# Editing a nanobody against a CoA-binding protein

The starting design was a 116-residue nanobody directed at a CoA-binding protein from the Bacteroidota/Chlorobiota group, possibly a single domain of it. All structures and binding outcomes here were predicted by computer, and none was measured.

Target: MDLKSIFEKNKNIAVVGFSDKSYRDSFNIARYLKSKGFNVFGVNPRLKGMNIEGIQCYEKLEDIPEDIHIVNVFRNPECLVDLVNEVSKLKKKPNVIWTQLEVINPEAKKIAEERDFIYIENKCIFVEHRNISLN

Starting nanobody: QVQLVESGGGLVQPRGSLRLSCAASGFTLGLFTVSWYRQAPGKEREMVSTINLFDDSINYSDSVKGRFTISRDNAKNTVYLHMNSLKPEDTAVYYCNARFFRRNPWGQGTQVTVSS

Computed backbone of the complex, before any changes:
């Protein structure tokens, strides 16, 4: 799996568990990705309809009016099987499901890979992008 | 073992200068938001300066702006606080804090005393 190719080919990113609190990683990472030319969407029922620092927020993945390429997940690991099922039902399936550090669910990983998603687990998308950009 | 160690504190005369160091071992400090805090006797711990991990932006409290400078040396895994034009009210224990996701290590602090 080539992370450089993933970032070059997949520009529309939904941040699931996006926060409007500036001390939260999901807030800061979303802003970082936007600053690097990605189209970033926030998914958080509490933020439905809001625009936070240029990031449009939605209640559900299916509500986003654009095709999503990467689903970046900042939710509790227990939610991941349901999330993979939700992603599987989208009309235009994303290429990548990407979970943040410590967001680990072996059952969800197995299901996602059986359904041909690229499943990146337990990695910070900011760290991986910055490492590639600097090297 | 994850550890932050502050050094460089001491006794200094008013309008003097000091450089504090915050050295990390057991982890890469460049992957963290790093802040200096201080706590004077009988007061709450207050933010002094921060380098944001995500955009490298730097913030200072109003009380130190223009006098203190924070900097990062990733090759040495160290963050510095350059303190100039020191005043008696800068007397405090200075703490280094690193934060990323659920990791939030603190140093044990270094005493800065500015004579009155």
């Amino acid at each position: 799996m080539d992370l450089k190719s993933i970032f070059e080919k997949n520009k529309n990113i939904a941040v699931v568990g996006f926060s409007d609190k500036s001390y939260r990683d999901s807030f800061n990472i979303a802003r970082y990705l936007k600053s690097k030319g990605f189209n970033v969407f926030g998914v958080n029922p509490r933020l439905k309809g809001m625009n936070i620092e240029g990031i449009q927020c939605y209640e559900k993945l299916e509500d986003i009016p654009e095709d999503i390429h990467i689903v970046n997940v900042f939710r509790n690991p227990e939610c991941l099987v349901d999330l993979v099922n939700e992603v599987s039902k989208l009309k235009k399936k994303p290429n990548v499901i990407w979970t943040q550090l410590e967001v680990i669910n072996p059952e969800a990983k197995k299901i996602a890979e059986e359904r041909d998603f690229i499943y990146i687990e337990n990695k910070c998308i900011f760290v991986e992008h910055r490492n590639i950009s600097l090297n | 073992q994850v550890q932050l160690v502050e050094s460089g504190g001491g006794l200094v005369q008013p309008r003097g200068s000091l450089r504090l160091s915050c050295a990390a071992s057991g982890f890469t400090l460049g992957l963290f938001t790093v802040s200096w805090y201080r706590q004077a006797p009988g007061k709450e711990r207050e933010m002094v300066s921060t380098i944001n991990l995500f955009d490298d932006s730097i913030n200072y409290s109003d009380s130190v702006k223009g006098r203190f400078t924070i900097s990062r040396d990733n090759a040495k895994n160290t963050v510095y606080l350059h303190m100039n034009s020191l005043k008696p009210e800068d007397t405090a224990v200075y703490y280094c804090n690193a934060r990323f996701f659920r990791r939030n290590p603190w140093g044990q602090g270094t005493q800065v005393t500015v004579s009155s």

Residues are numbered sequentially along each chain, without an antibody numbering scheme. In CDR1, the backbone of Gly30 formed a hydrogen bond with target Arg130. In CDR2, Leu53 and Phe54 rested on the target's helical Phe126, and Phe54 also reached target Asn28 and Ile29. In CDR3, Phe100 lay against target Leu101, Cys124 and Val127, Phe101 met target Leu101 and Glu102, and Arg102 formed a salt bridge with that glutamate.

Each mutant was built from the best design so far, called the parent. Edits always refer to nanobody residues.

## L53P/F54W/F101M

Relative to the parent, L53P/F54W/F101M was predicted to bind worse. The edits altered both CDR2 residues on target Phe126 and replaced the CDR3 ring beside target Leu101 with a flexible chain. No reliable pose emerged, so the loss could not be traced to a contact, and the starting design remained the parent.

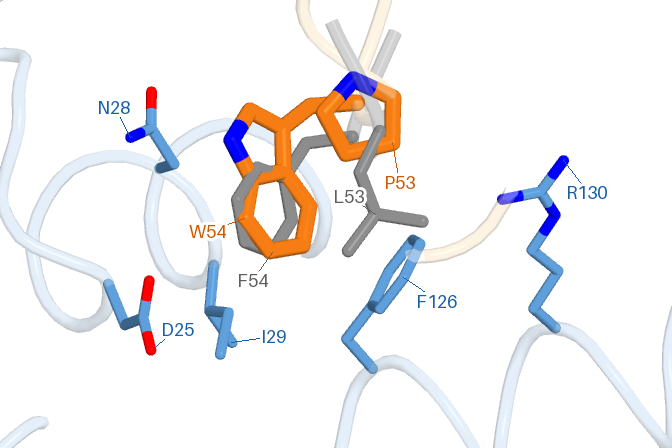
F54W and L53P near target Asn28, Ile29, Phe126 and Arg130, with old side chains in gray, new ones in orange and target residues in blue. The close-ups each come from a single predicted structure, whose polar contacts are dashed; the text goes by what most predictions agree on, which may be fewer bonds.

## L31Y/F54W/F101M

Against the parent, L31Y/F54W/F101M lost on predicted affinity. Leu31 of CDR1 had only grazed target Val127 and Arg130, and tyrosine offered a longer reach, but the mutant's placement was uncertain. It shared F54W and F101M with the previous mutant, although neither edit had been tested alone.

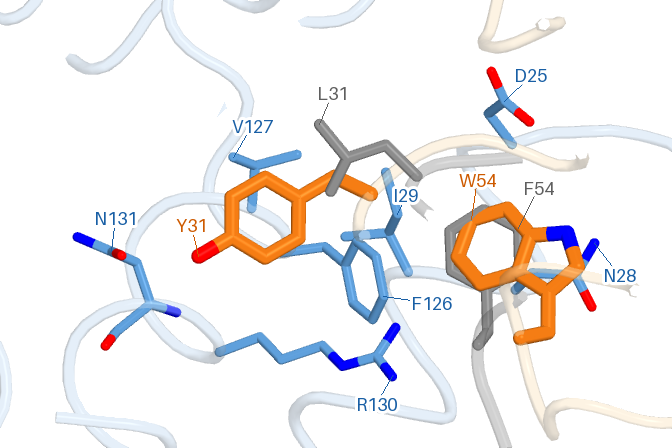
F54W and L31Y near target Asn28, Phe126, Val127 and Asn131.

## L31F/F100T/F101L

Binding was modelled for L31F/F100T/F101L, and the edits hurt it. CDR1 gained a ring, while CDR3 gave up both of its rings on target Leu101. Smaller side chains may have covered that hydrophobic patch less well, but there was no dependable pose to confirm this.

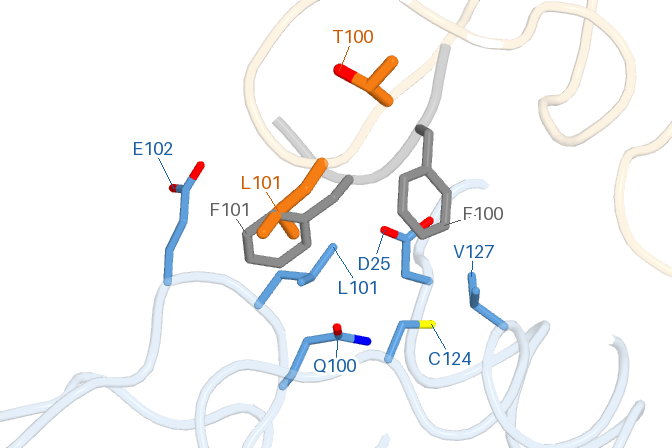
F101L and F100T, laid onto the parent's pose, near target Leu101, Glu102, Cys124 and Val127.

## L31I/N52R/F100L

With L31I/N52R/F100L in place, predicted binding fell. The edits added branching near the backbone at position 31, put a positive charge on CDR2 where Asn52 had made no lasting contact, and removed the ring beside target Cys124 and Val127. The resulting complex was too uncertain to explain the decline.

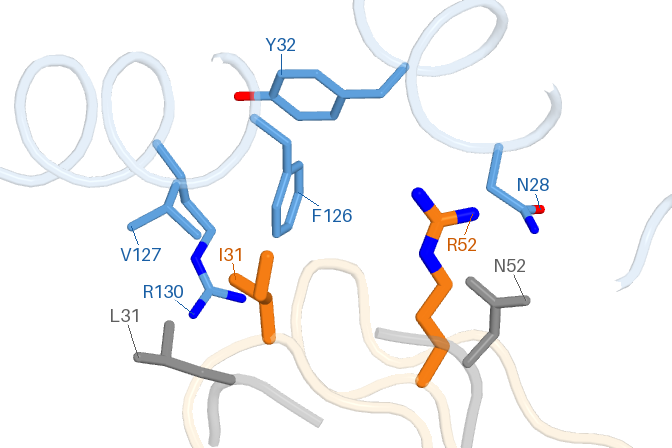
L31I and N52R, laid onto the parent's pose, near target Phe126, Val127 and Arg130.

## F54R/D55L/F100I

Compared with the parent, F54R/D55L/F100I was expected to bind less well. Arginine replaced a ring that had suited target Ile29 and Phe126, leucine removed a negative charge at the fringe of target Arg31, and position 100 became smaller. CDR2's added positive charge may have been unwelcome near the target's arginines, although no trustworthy pose was obtained.

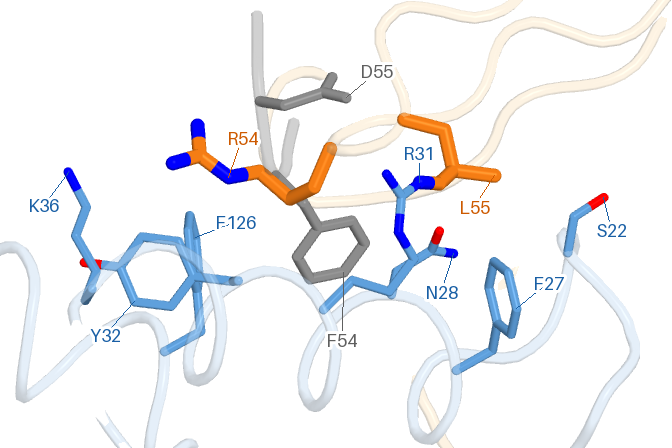
F54R and D55L near target Asn28, Arg31, Tyr32 and Phe126.

## L31N/L53F/F54H

The L31N/L53F/F54H mutant trailed the parent in computed affinity. Positions 31 and 54 became more polar, and position 53 grew bulkier beside target Phe126. Histidine offers less greasy surface than phenylalanine, which may have mattered, but the new contacts could not be established.

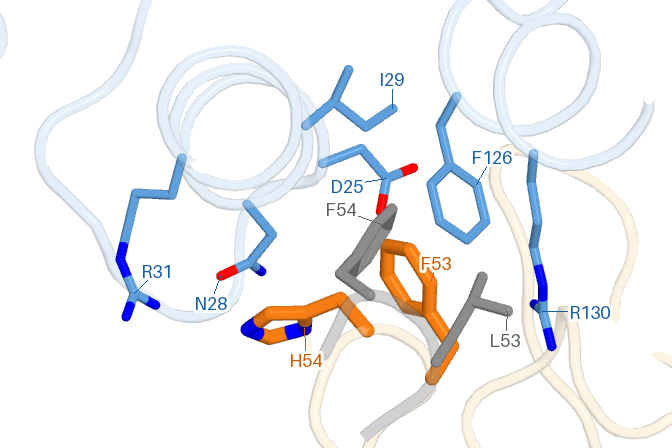
F54H and L53F near target Asn28, Ile29, Phe126 and Arg130.

## L31Y/L53P/F54W

Binding was computed for L31Y/L53P/F54W, and the combination helped. Where Leu31 had scarcely made contact, Tyr31 lay along target Phe126, Val127, Arg130 and Asn131 and hydrogen-bonded to Asn131. Pro53 stayed on target Phe126 and added a backbone hydrogen bond to Arg130, while Trp54 kept the contacts of Phe54.

Tyrosine's ring and hydroxyl plausibly suited this partly greasy, partly polar helix. Each edit had already appeared in a losing mutant alongside F101M, so the gain could be credited only to the set, which became the new parent.

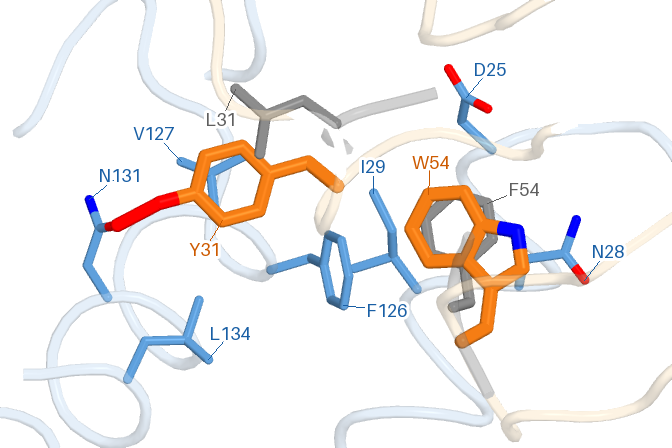
F54W and L31Y near target Asn28, Ile29, Phe126, Val127 and Asn131.

## G30I/F100L/R102K

With G30I/F100L/R102K in place, predicted binding rose. Ile30 kept the backbone hydrogen bond to target Arg130 and added side-chain packing against Arg130 and Leu134. Leu100 retained only target Leu101, and Lys102 touched target Glu102 without the former salt bridge.

The unedited Phe101 of the nanobody left target Glu102 and gained Asp25, Ile29 and Phe74. A smaller neighbour may have let it settle into this pocket, although F100L had not been enough in L31I/N52R/F100L. All three edits were carried forward.

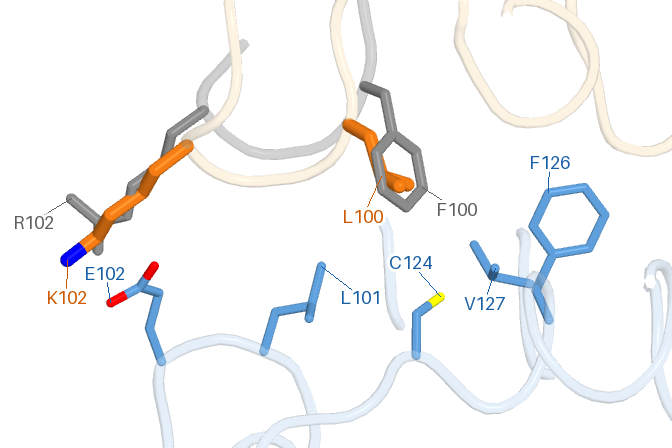
F100L and R102K near target Leu101, Glu102, Cys124 and Val127.

## Y31Q/W54F/F101L

Relative to this new parent, Y31Q/W54F/F101L was predicted to bind far worse. Gln31 still hydrogen-bonded to target Asn131 but packed only against Val127, while Phe54 kept target Asn28 and Phe126 and added Ile29. Leucine at position 101 gained a backbone hydrogen bond to target Asp25 but lost Ile29, Phe74 and Cys124. The nanobody's Leu100 and Arg103 also let go of target Leu101. Hydrogen bonds apparently could not make up for the lost packing.

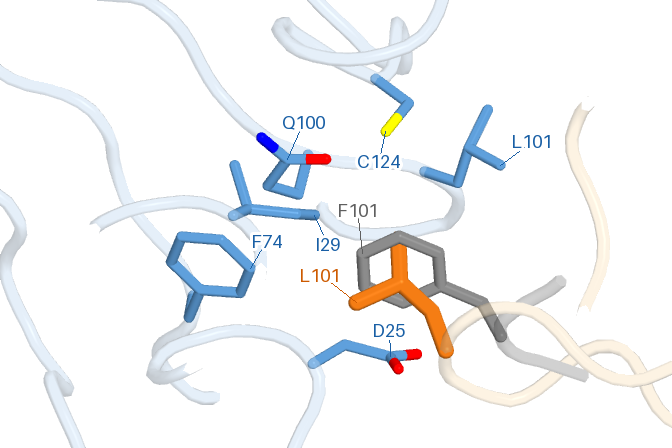
F101L near target Asp25, Ile29, Phe74, Leu101 and Cys124.

## Y31L/W54Y/F101I

Against the parent, Y31L/W54Y/F101I lost heavily on predicted affinity, even though Tyr54 added contacts with target Ile29 and Tyr32. Leu31 no longer reached target Asn131, and Ile101 fell short of target Ile29, Phe74 and Cys124. Ile30 lost its hydrogen bond to target Arg130, and Leu100 and Arg103 again left target Leu101. The shorter side chains seemed to loosen both CDR1 and CDR3.

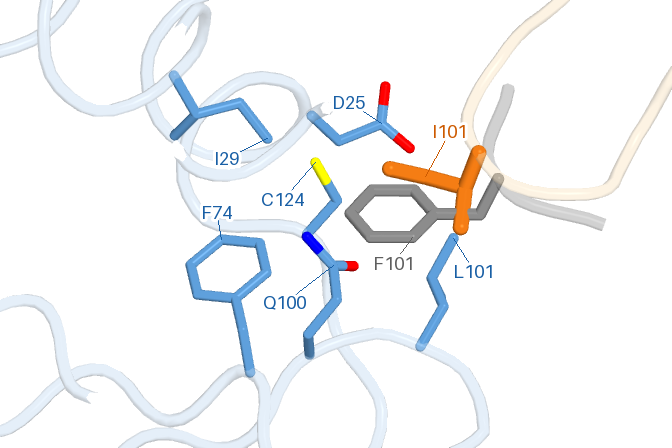
F101I near target Asp25, Ile29, Phe74, Leu101 and Cys124.

## I30L/L100I/F101W

Binding was modelled for I30L/L100I/F101W, and it suffered badly. Two edits merely moved a branch point, beside target Arg130 and Leu101 respectively, while the third enlarged the ring in the pocket. Tryptophan may have been too bulky there, but without a credible pose this remained conjecture.

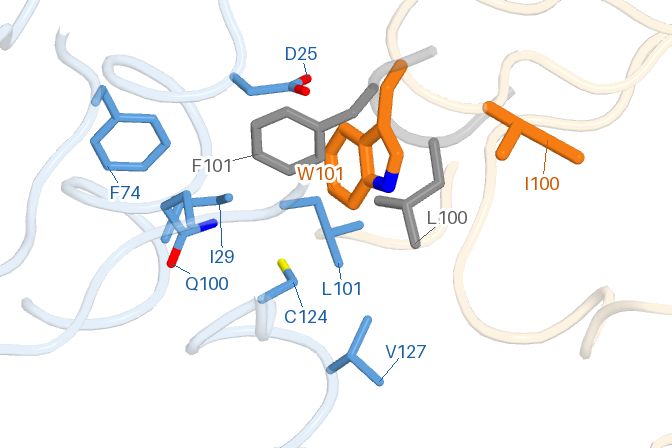
F101W and L100I near target Asp25, Phe74, Leu101 and Cys124.

## Y31K/L100N/F101L

With Y31K/L100N/F101L in place, predicted binding fell steeply, and no placement could be trusted. Lysine put a positive charge where tyrosine had lain against target Arg130, asparagine set a polar group by target Leu101, and leucine replaced the pocket's ring. Charge repulsion and reduced hydrophobic cover were both plausible causes.

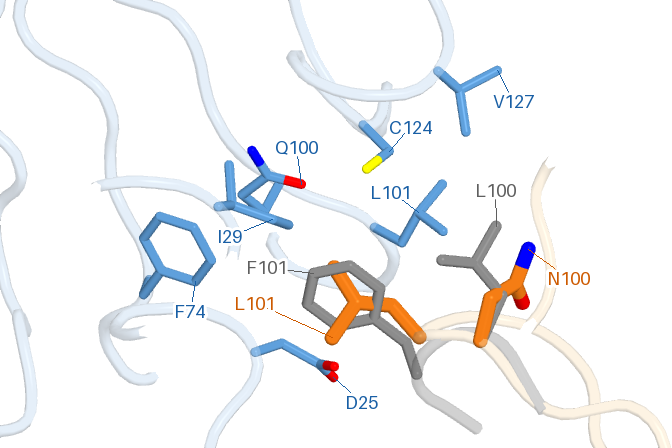
F101L and L100N, laid onto the parent's pose, near target Phe74, Leu101 and Cys124.

## L100Y/F101Y/R103N

Compared with the parent, L100Y/F101Y/R103N was expected to bind much more weakly. Tyr100 gained target Val127, but Tyr101 kept only target Leu101 from the pocket, and Asn103 made no stable contact. In CDR1, Ile30 lost its hydrogen bond to target Arg130 and Tyr31 left target Phe126. The added hydroxyl, or the ring restored at position 100, may have kept Tyr101 out of the pocket.

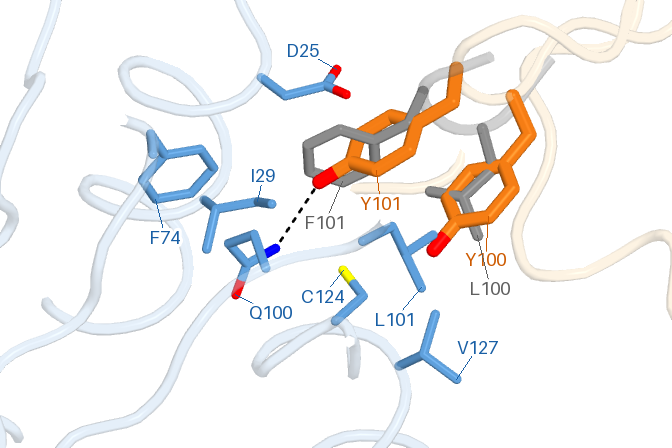
F101Y and L100Y near target Asp25, Phe74, Leu101 and Val127.

## W54Q/D56S/F101E

The W54Q/D56S/F101E mutant fell far behind the parent in computed affinity. Glutamine replaced the ring on target Phe126, and serine removed a CDR2 charge that had brushed target Arg130. Glutamate would have brought a negative charge into a largely hydrophobic pocket, next to target Asp25. These mismatches were inferred from chemistry alone, as the pose was unresolved.

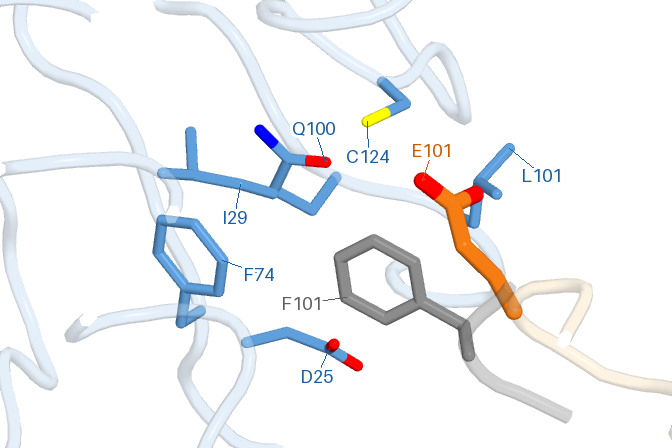
F101E, laid onto the parent's pose, near target Asp25, Ile29, Phe74 and Leu101.

## Y31N/D56N/F101L

Binding was computed for Y31N/D56N/F101L, and the edits weakened it. Asn31 hydrogen-bonded to target Arg130 instead of Asn131 and packed only against Val127, while Asn56 had no persistent partner. This time leucine at position 101 kept all of the pocket except target Ile29 and made a backbone hydrogen bond to Asp25. The nanobody's Arg99 also bonded to the backbone of target Tyr23. The better-filled pocket might explain why the loss was milder than for Y31Q/W54F/F101L.

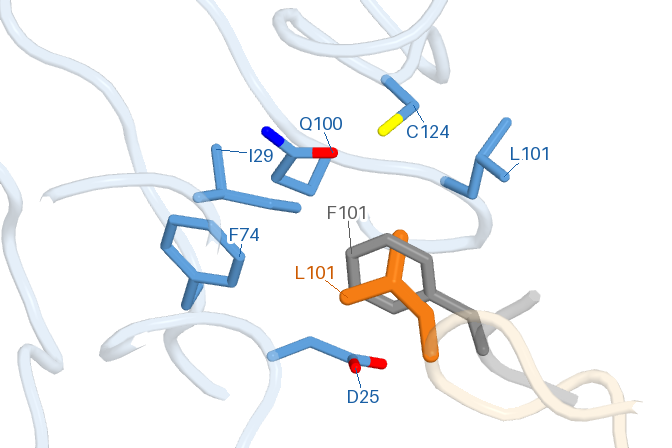
F101L near target Asp25, Phe74, Gln100, Leu101 and Cys124.

## Y31I/F101S/R103S

With Y31I/F101S/R103S in place, predicted binding dropped sharply. Isoleucine could not supply tyrosine's hydrogen bond to target Asn131, and the serines offered little surface for the pocket or for target Leu101. The mutant could not be positioned reliably, so the share of each edit was unknown.

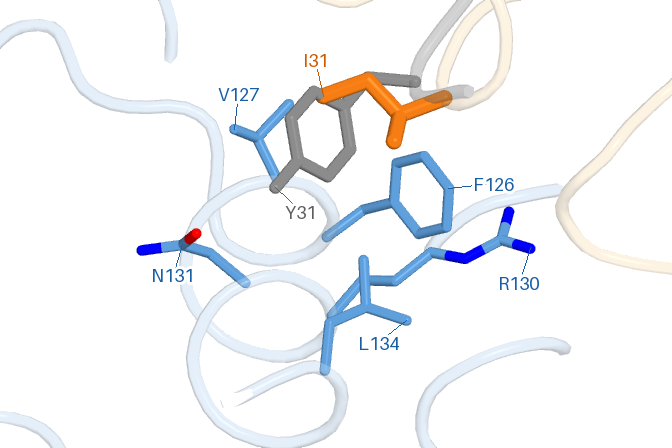
Y31I, laid onto the parent's pose, near target Phe126, Val127, Arg130 and Asn131.

## W54N/F101T/R103Y

Relative to the parent, W54N/F101T/R103Y was predicted to bind far worse. Small polar residues replaced the rings on target Phe126 and in the pocket, while tyrosine replaced the arginine beside target Leu101. The loss of hydrophobic bulk was a likely cause, although no firm pose supported it.

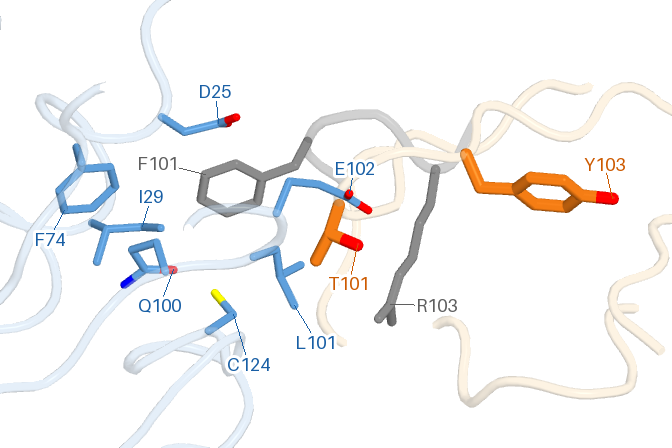
F101T and R103Y, laid onto the parent's pose, near target Phe74, Leu101 and Glu102.

## L29I/F101M/R103F

Against the parent, L29I/F101M/R103F won on predicted affinity and was carried forward. Position 29 of CDR1 had no steady contact before or after. Met101 retained target Asp25, Phe74, Gln100 and Leu101, gave up Ile29 and Cys124, and formed a backbone hydrogen bond to Asp25. The nanobody's Leu100 picked up target Cys124, while Phe103 only skimmed target Glu102, where Arg103 had rested on Leu101.

The contacts did not fully explain the gain, since leucine had made the same hydrogen bond in losing mutants. Flexible methionine may have suited the rearranged CDR3, but it had also appeared in two early losses and was never tested alone.

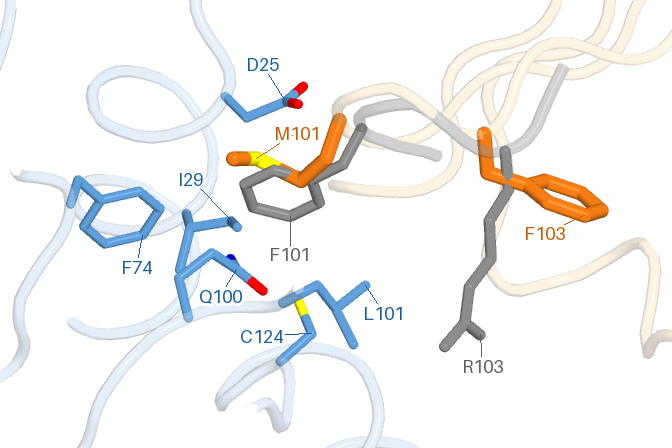
F101M and R103F near target Asp25, Phe74, Gln100 and Leu101.

## The resulting design

The L29I/F101M/R103F mutant was the best design overall, with a confidently modelled interface and far better predicted binding than the start. In full, it carried L29I/G30I/L31Y/L53P/F54W/F100L/F101M/R102K/R103F.

Final nanobody: QVQLVESGGGLVQPRGSLRLSCAASGFTIIYFTVSWYRQAPGKEREMVSTINPWDDSINYSDSVKGRFTISRDNAKNTVYLHMNSLKPEDTAVYYCNARLMKFNPWGQGTQVTVSS

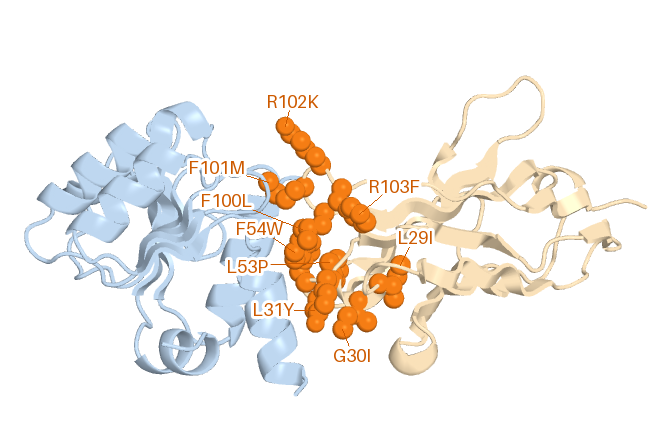
The whole final complex, with the target in pale blue, the nanobody in pale orange and side chains that differ from the start as orange spheres.

## What the target wants from a binder

Along the target helix bearing Phe126 and Arg130, the predictions favored broad packing with polar partners. Nanobody Tyr31 provided both, covering the helix and bonding to target Asn131. Pro53 and Trp54 enclosed target Phe126, with the tryptophan extending to Asn28 and Ile29. Target Arg130 engaged the backbones of nanobody Ile30 and Pro53 and formed a salt bridge with Asp56, although framework Arg72 left a like charge nearby.

In the pocket lined by target Asp25, Phe74, Gln100 and Leu101, the predictions favored phenylalanine or, in the later background, methionine at position 101, with leucine beside it at position 100. Basic residues suited the acidic rim, where nanobody Arg99 formed a salt bridge with target Asp25 and Lys102 lay against target Glu102.

The predictions disfavored mutants that replaced Tyr31, put a small polar or charged residue at position 54, or gave position 101 a branched, polar, charged or larger side chain. Because edits always came in groups, these preferences describe combinations more securely than single residues.